Researcher: The target is a bacterial ArsR family transcriptional regulator: MEFSETEMELLELQADILKMLSNPKRLAIVHILREQERTVGELIKITGYPAANISQHLSLLKSKGLVVTRREGTYIIYALSSPKLDQACDIMREVLMEQLEHKKNLMAKAM

The starting design is a 63-residue minibinder: PPETPEEYNAFFYENLPAIEEFVRRRLAGADDDDDDDDFDALDREIEDYVRRRFEEWRRRRRQ

The predicted pose of the binder on its target:
Amino acid sequence: MEFSETEMELLELQADILKMLSNPKRLAIVHILREQERTVGELIKITGYPAANISQHLSLLKSKGLVVTRREGTYIIYALSSPKLDQACDIMREVLMEQLEHKKNLMAKAM
Amino acid sequence: PPETPEEYNAFFYENLPAIEEFVRRRLAGADDDDDDDDFDALDREIEDYVRRRFEEWRRRRRQ
């Protein structure tokens, strides 16, 4: 069995994306943008996080290609670059919910 | 006066290219080290930069 140089490069890029998404505040931003594109100000209002913190997370997400921007009037609008990012986060959440349901069933049996 | 979400909208509209250039340069400078776990430090550096730039920008507009 052999890993090509291209396959190793893809694994490194995937790991980089997973590290980007390992921050719960960045995950929250991805979740919010799944529903609708938003300005920076809207993200600050929705999350309640410090404004500089929101700005930093958006900048990193954009630098890695996970979000895109456009200018509209006097605003910068952020959106997800791909719906597949949203799907991946949903699958990980489903795994968590399965574990929680299993734990709930064990606790009900013990009662 | 406290900062507002609307001020950040205006700040980003005027300053996004500079913020993106800072991020790009910091990512390029960190690329070849084997320390893949240093995102917390990068996060702090970018947040500090944005905060400083926002306060400078805000101060000029209010004075």

Where does it sit?

Modeller: Its first helix lies across target Thr39 to Lys45 and the strands and turn from Arg71 to Tyr78. Its second follows the target helix from Ala52 to Leu60, and the connecting loop reaches target Lys19 and Met20. All structures and outcomes here come from comparing computed predictions, and none is measured.

Researcher: Binder Leu16 rests on target Ile76, while binder Val23 grazes target Ser59, Leu60 and Ser63. Does p.Leu16Trp/p.Val23Lys help, hurt or make no difference?

Modeller: It is predicted to hurt badly. The mutant has no reliable placement, so there are no contacts to read. Excess bulk or a partly buried charge could be responsible.

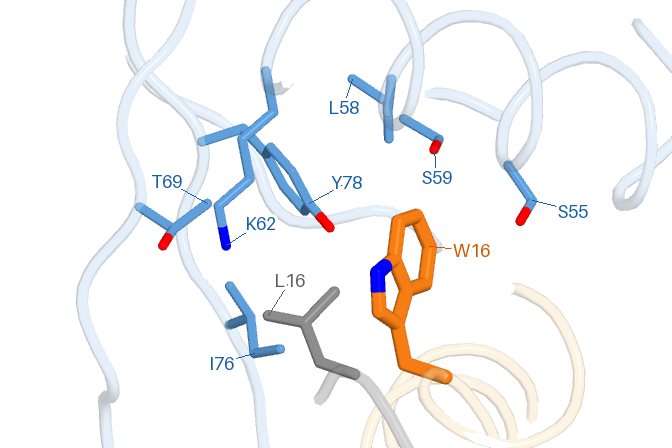
Binder p.Leu16Trp, with the old side chain gray, the new one orange, and target residues including Lys62, Ile76 and Tyr78 blue. Only one of the repeated predictions is pictured each time, with dashes for its possible hydrogen bonds; some don't hold up in repeat predictions, and the text doesn't count them.

Researcher: Binder Asn9 hydrogen-bonds to target Thr39 and the Gly41 backbone. Binder Tyr13 lies against target Arg71, Thr74 and Tyr75 and bonds to the Gly73 backbone. How does p.Asn9Asp/p.Tyr13Phe alter the interaction?

Modeller: The predicted interaction is enhanced, and this becomes the working design. Asp9 adds a hydrogen bond to the target Val40 backbone, while Phe13 gives up the Gly73 bond. A carboxylate plausibly suits the exposed amides at the start of that target helix, though the substitutions come together.

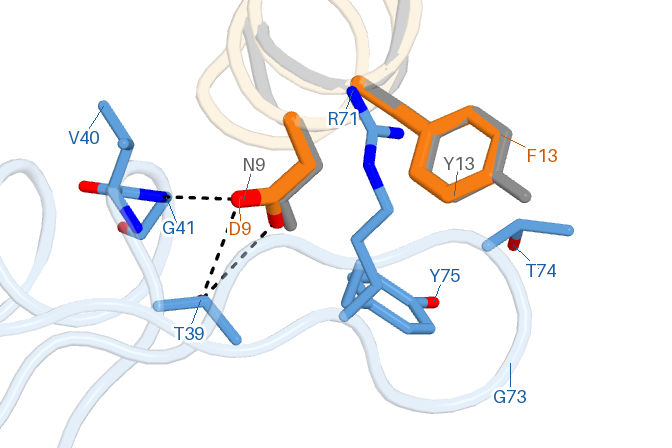
Binder p.Asn9Asp/p.Tyr13Phe with target Thr39, Val40, Gly41, Arg71 and Tyr75.

Researcher: Binder Glu6 forms a salt bridge with target Lys45, and Phe13 covers the target's Arg71 to Tyr75 turn. Should p.Glu6Asn/p.Phe13Trp bind worse than the working design?

Modeller: Yes, it is predicted to be far worse. Asn6 meets target Gly41 instead, Trp13 spreads onto target Gly73 and Ile76, and binder Pro5 loses its contacts. The missing bridge, the larger ring or both may unseat the helix.

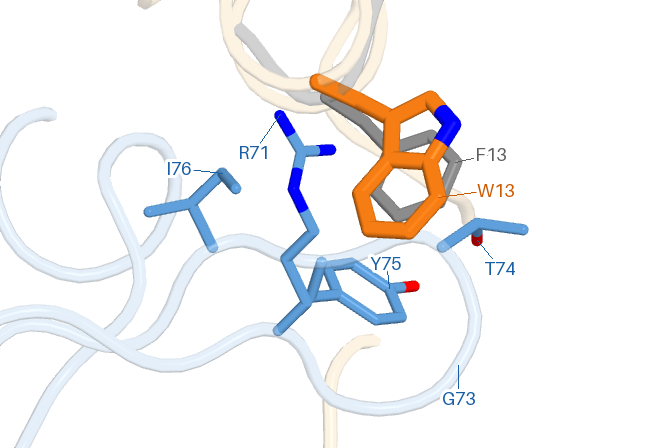
Binder p.Phe13Trp with target Arg71, Gly73, Tyr75 and Ile76.

Researcher: Binder Tyr8 touches target Ile44 and Ala51, and Phe13 sits on that same turn. How would you rate p.Tyr8Thr/p.Phe13Tyr?

Modeller: It hurts greatly in the prediction. Both positions keep their partners, but binder Pro5 leaves target Ile44 and binder Glu47 loses its bond to target Asn53. Threonine may fill too little of the space the ring occupies.

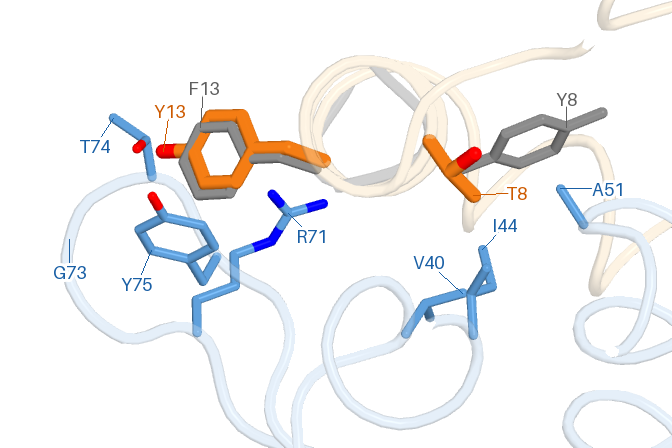
Binder p.Tyr8Thr/p.Phe13Tyr with target Ile44, Ala51, Arg71 and Tyr75.

Researcher: Binder Phe13 lies against target Arg71, and binder Leu27 against target Leu60 and Lys64. What does p.Phe13Arg/p.Leu27Ala do to the interaction?

Modeller: The modelled interaction is diminished. Arg13 puts a positive charge beside target Arg71 and leaves Tyr75, while Ala27 makes no lasting contact. Repulsion and lost packing could both contribute.

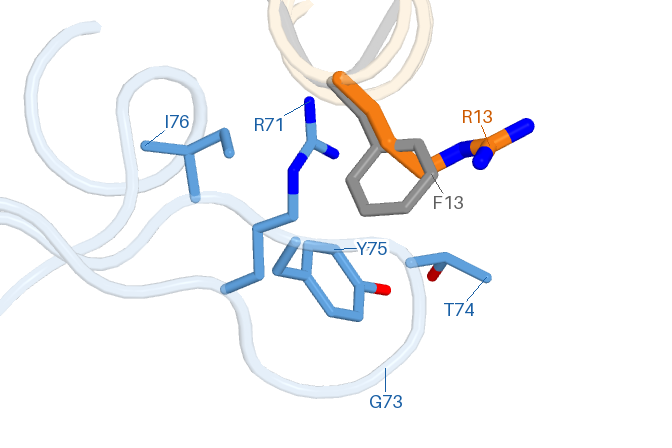
Binder p.Phe13Arg with target Arg71, Thr74 and Tyr75.

Researcher: Binder Glu3 only brushes target Ala51, and the backbone of Phe13 bonds to target Arg71. Would p.Glu3Asp/p.Phe13Met bind worse than the working design?

Modeller: Yes, weaker binding is expected. Asp3 has no stable partner, and Met13 reaches target Ile76 but loses the backbone bond. A flexible chain may seat this stretch less well than a flat ring.

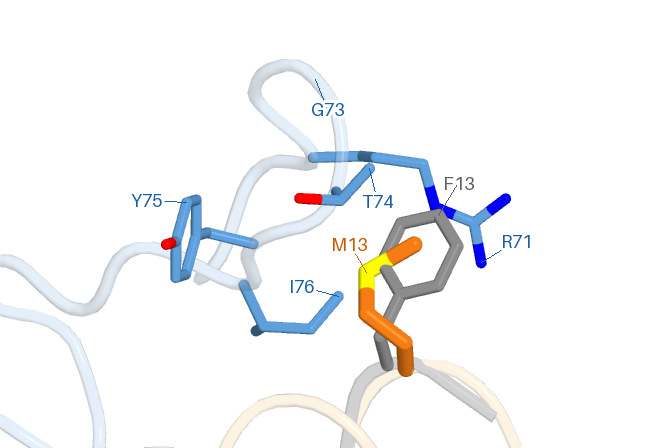
Binder p.Phe13Met with target Arg71, Tyr75 and Ile76.

Researcher: Binder Glu6 pairs with target Lys45, and binder Val50 touches target Ala52 and Ser55. Is p.Glu6Arg/p.Val50Pro helpful, harmful or neutral?

Modeller: Very harmful, by the prediction, and no dependable bound arrangement emerges. Proline probably disrupts the second helix, and arginine would face a like charge, but their effects cannot be separated.

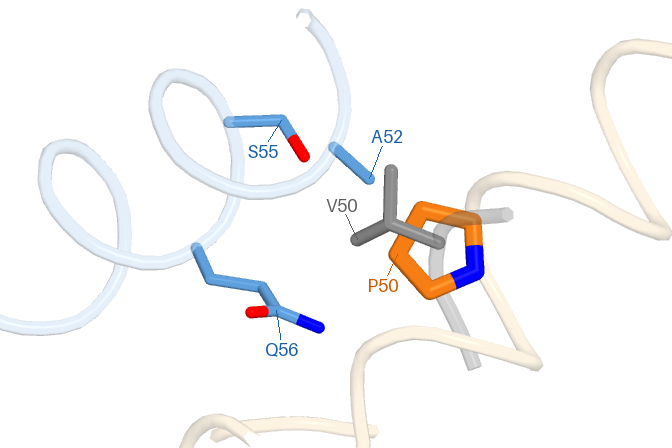
Binder p.Val50Pro with target Ala52, Ser55 and Gln56.

Researcher: Binder Val23 contacts target Ser59. Binder Glu47 lies along target Ala52, Asn53 and Gln56, hydrogen-bonding to Asn53. How does p.Val23Tyr/p.Glu47Leu change the interaction?

Modeller: The computed interaction is sharply diminished. Tyr23 meets target Leu60, which binder Leu27 no longer touches, and Leu47 loses the hydrogen bond and target Gln56. Crowding and the loss of a polar partner are both plausible causes.

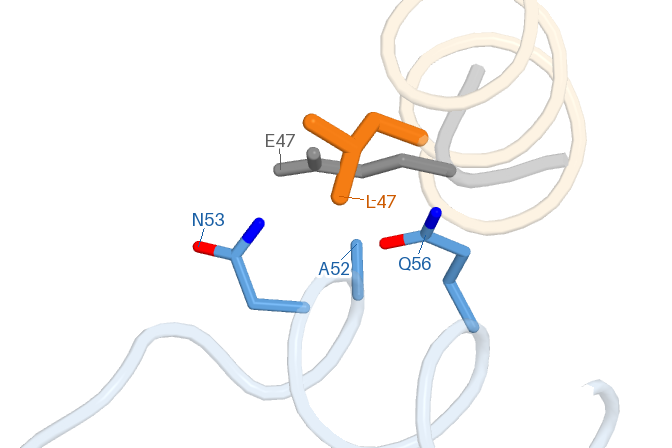
Binder p.Glu47Leu with target Ala52, Asn53 and Gln56.

Researcher: Binder Phe13 rests on target Arg71, Thr74 and Tyr75, and binder Leu16 on target Ile76. Should p.Phe13Ile/p.Leu16Tyr bind worse than the working design?

Modeller: Yes, it is predicted to. Tyr16 gains a hydrogen bond to target Thr69, but Ile13 loses the backbone bond to target Arg71, and binder Asp9 its bond to target Val40. The gains apparently do not compensate.

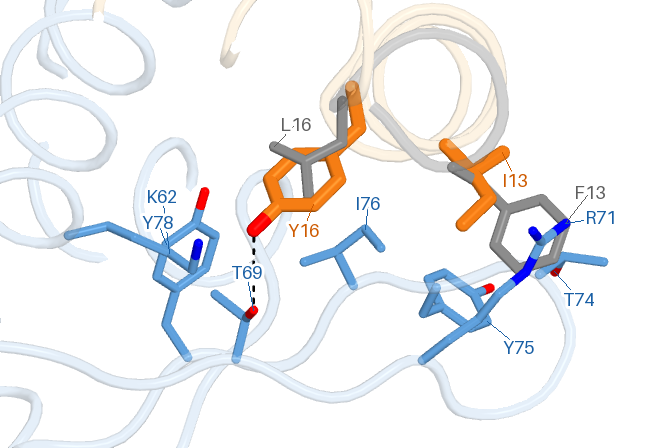
Binder p.Phe13Ile/p.Leu16Tyr with target Lys62, Thr69, Arg71 and Ile76.

Researcher: Binder Val23 meets target Ser59, and binder Arg51 meets target Ala52. Does p.Val23Phe/p.Arg51Lys help, hurt or neither?

Modeller: It hurts the predicted binding. Phe23 reaches target Ser55 and Gln56, Lys51 holds no contact, and the binder shifts, parting its Phe12 from target Tyr78. Position 23 may lack room for a ring.

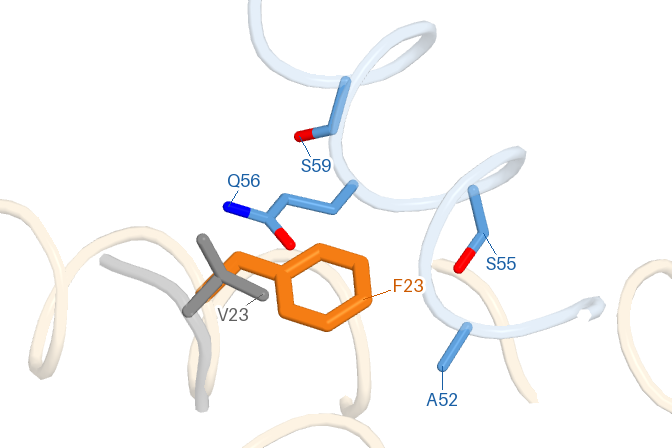
Binder p.Val23Phe, the old binder overlaid on the new pose, with target Ser55, Gln56 and Ser59.

Researcher: Binder Glu20 makes a salt bridge with target Lys62, and binder Leu27 touches target Leu60 and Lys64. How does p.Glu20Asn/p.Leu27Gly affect the interaction?

Modeller: It is diminished in the model. Asn20 stays beside target Lys62 without the charge pairing, and Gly27 loses the leucine's contacts. Either loss could matter, and glycine may also loosen the helix.

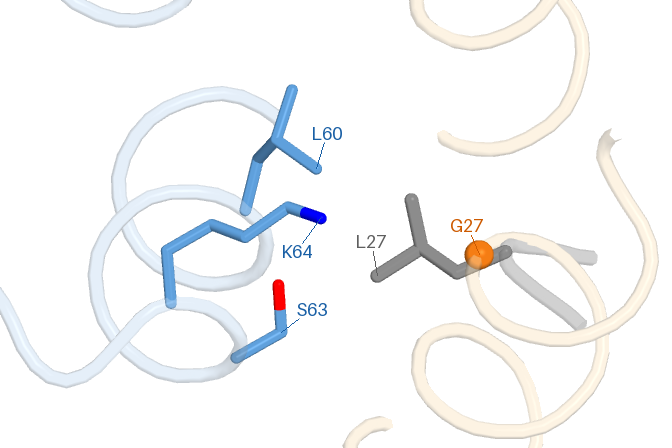
Binder p.Leu27Gly with target Leu60, Ser63 and Lys64.

Researcher: Binder Val50 sits against target Ala52 and Ser55. Would p.Val50Ile bind worse than the working design?

Modeller: No, it is predicted to bind better, and it is carried forward. Ile50 contacts target Ser55 and Gln56, and binder Tyr8 now reaches target Ala52. The extra carbon probably fills spare room against the target helix.

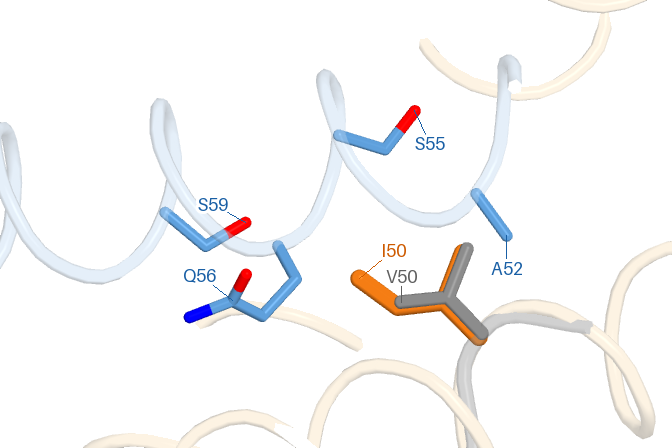
Binder p.Val50Ile with target Ala52, Ser55 and Gln56.

Researcher: Binder Pro17 just skims target Arg71. How would you rate p.Pro17Gly?

Modeller: Neutral in the prediction, so proline stays. Gly17 makes no persistent contact, which suggests that this position contributes little to the interface.

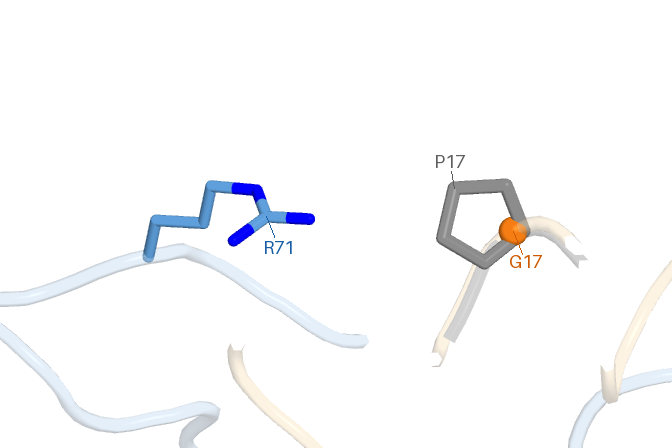
Binder p.Pro17Gly with target Arg71.

Researcher: Binder Pro5 nestles against target Gly41, Ile44 and Lys45, while binder Ile19 hardly reaches target Ser59. How does p.Pro5Ile/p.Ile19Tyr alter the interaction?

Modeller: The predicted interaction is greatly diminished. Ile5 keeps the same neighbours, Tyr19 finds no steady partner, and the bridge from binder Glu6 to target Lys45 disappears. These contacts hardly explain so large a drop.

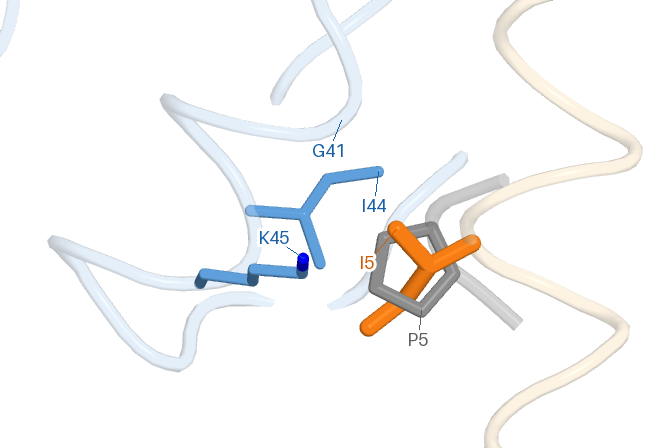
Binder p.Pro5Ile with target Gly41, Ile44 and Lys45.

Researcher: Binder Phe12 sits among target Val40, Ser55 and Tyr78. Should p.Phe12Tyr bind worse than the working design?

Modeller: Yes, the prediction is worse. Tyr12 adds hydrogen bonds to target Ser55, but binder Tyr8 leaves target Ala52 and binder Leu27 leaves target Lys64. Fitting a hydroxyl here and stripping its water may cost more than the bonds return.

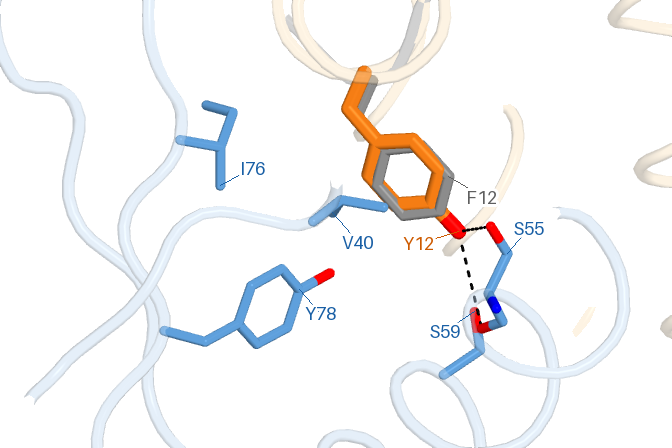
Binder p.Phe12Tyr with target Val40, Ser55 and Tyr78.

Researcher: Asp34, in the binder's loop, has no regular contact with the target. Is p.Asp34Thr helpful, harmful or neutral?

Modeller: It is computed to be neutral and is not kept. Thr34 also has no stable partner, which is probably why little changes.

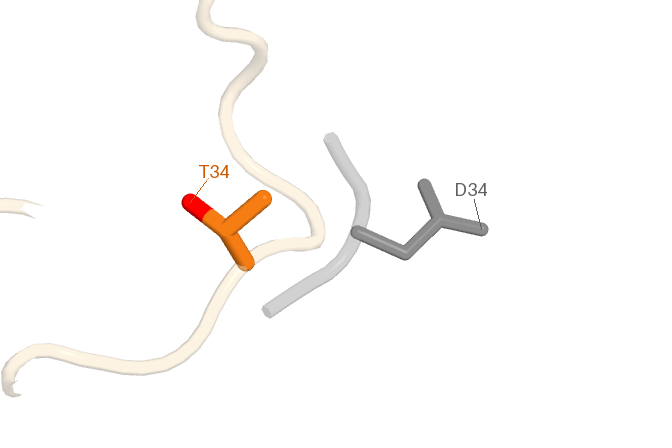
Binder p.Asp34Thr, with no target residue near enough to draw.

Researcher: Binder Asp43 forms a salt bridge with target Arg26 and a hydrogen bond with target Gln56. Binder Arg51 touches target Ala52. What does p.Asp43Gly/p.Arg51Glu do to the interaction?

Modeller: The modelled interaction is enhanced, and both substitutions join the working design. Gly43 gives up those bonds, and Glu51 still touches target Ala52. Binder Phe39 gains target Lys64 and binder Leu42 gains target Leu60, as binder Leu27 releases both. The binder may settle more comfortably, but neither substitution can be credited alone.

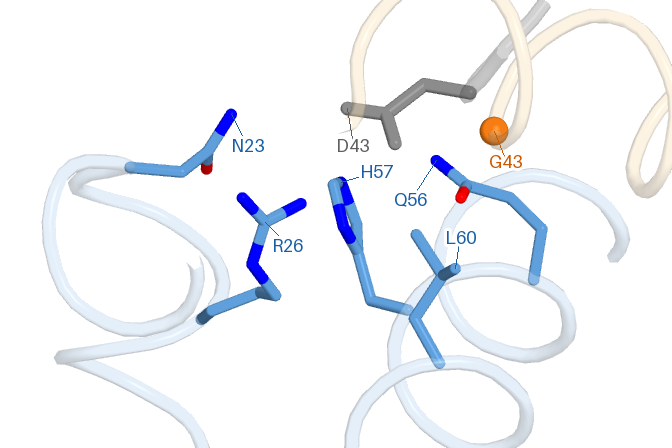
Binder p.Asp43Gly with target Arg26, Gln56 and Leu60.

Researcher: Binder Phe39 now lies among target Lys19, Met20, Leu60 and Lys64, and binder Glu47 bonds to target Asn53. Would p.Phe39Arg/p.Glu47Lys bind worse than the working design?

Modeller: Yes, it is expected to. Arg39 loses the ring's contacts, and Lys47 keeps its neighbours without the hydrogen bond. A hydrophobic patch flanked by lysines probably suits arginine poorly, though either change could contribute.

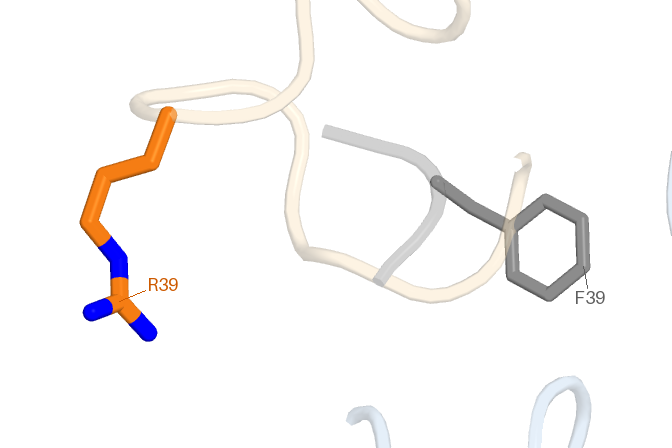
Binder p.Phe39Arg, the old binder overlaid on the new pose, with no target residue near enough to draw.

Researcher: Binder Phe13 still touches target Arg71, Thr74 and Tyr75. Does p.Phe13Tyr alone help, hurt or make no difference?

Modeller: It makes no clear predicted difference, so phenylalanine stays. Tyr13 keeps those contacts and restores the bond to the target Gly73 backbone. The hydroxyl seems optional, which points to p.Asn9Asp for the earlier gain and p.Tyr8Thr for the earlier loss, although the surrounding sequence now differs.

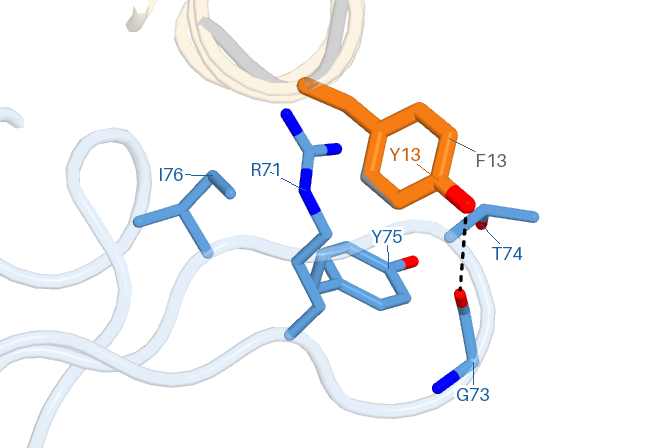
Binder p.Phe13Tyr with target Arg71, Gly73, Thr74 and Tyr75.

Researcher: Which design comes out best overall?

Modeller: The one carrying p.Asn9Asp/p.Tyr13Phe/p.Asp43Gly/p.Val50Ile/p.Arg51Glu. Its interface is confidently modelled, and it is predicted to bind far better than the start. Its sequence is: PPETPEEYDAFFFENLPAIEEFVRRRLAGADDDDDDDDFDALGREIEDYIERRFEEWRRRRRQ

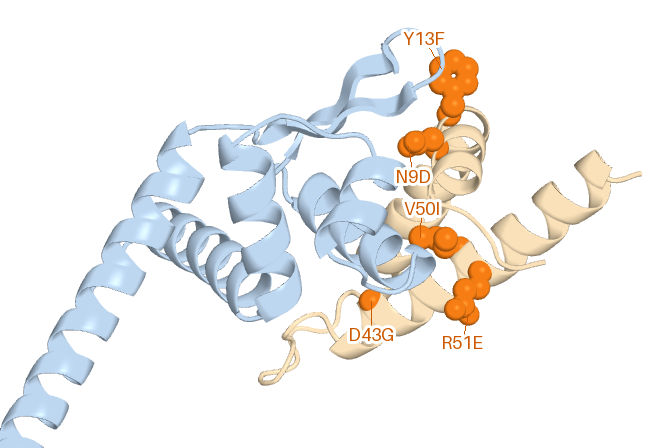
The final complex, with the target pale blue, the binder pale orange, and side chains that differ from the start as orange spheres.

Researcher: So what does this target want from a binder?

Modeller: On the binder's first helix, the predictions favor a cluster of rings: Tyr8 against target Ile44 and Ala51, Phe12 among target Val40, Ser55 and Tyr78, and phenylalanine or tyrosine at 13 against target Arg71 and Tyr75. Acidic side chains surround them, with Asp9 at the target Val40 and Gly41 backbone, Glu6 at target Lys45, and Glu20 at target Lys62.

Further along the binder, they favor hydrophobic Phe39, Leu42 and Ile46 around target Leu60, Glu47 bonded to target Asn53, and isoleucine over valine at 50. The salt bridge to target Arg26 appears dispensable when Gly43 and Glu51 arrive together, and binder positions 17 and 34 tolerate the changes tried.

The predictions disfavor a hydroxyl on binder ring 12, despite its added hydrogen bonds. With less certainty, because the substitutions come in pairs, they also argue against non-aromatic residues or tryptophan at 13, bulk at 16 or 23, smaller residues at 8 or 27, replacing Pro5, proline at 50, and positive charge at 6, 39 or 47.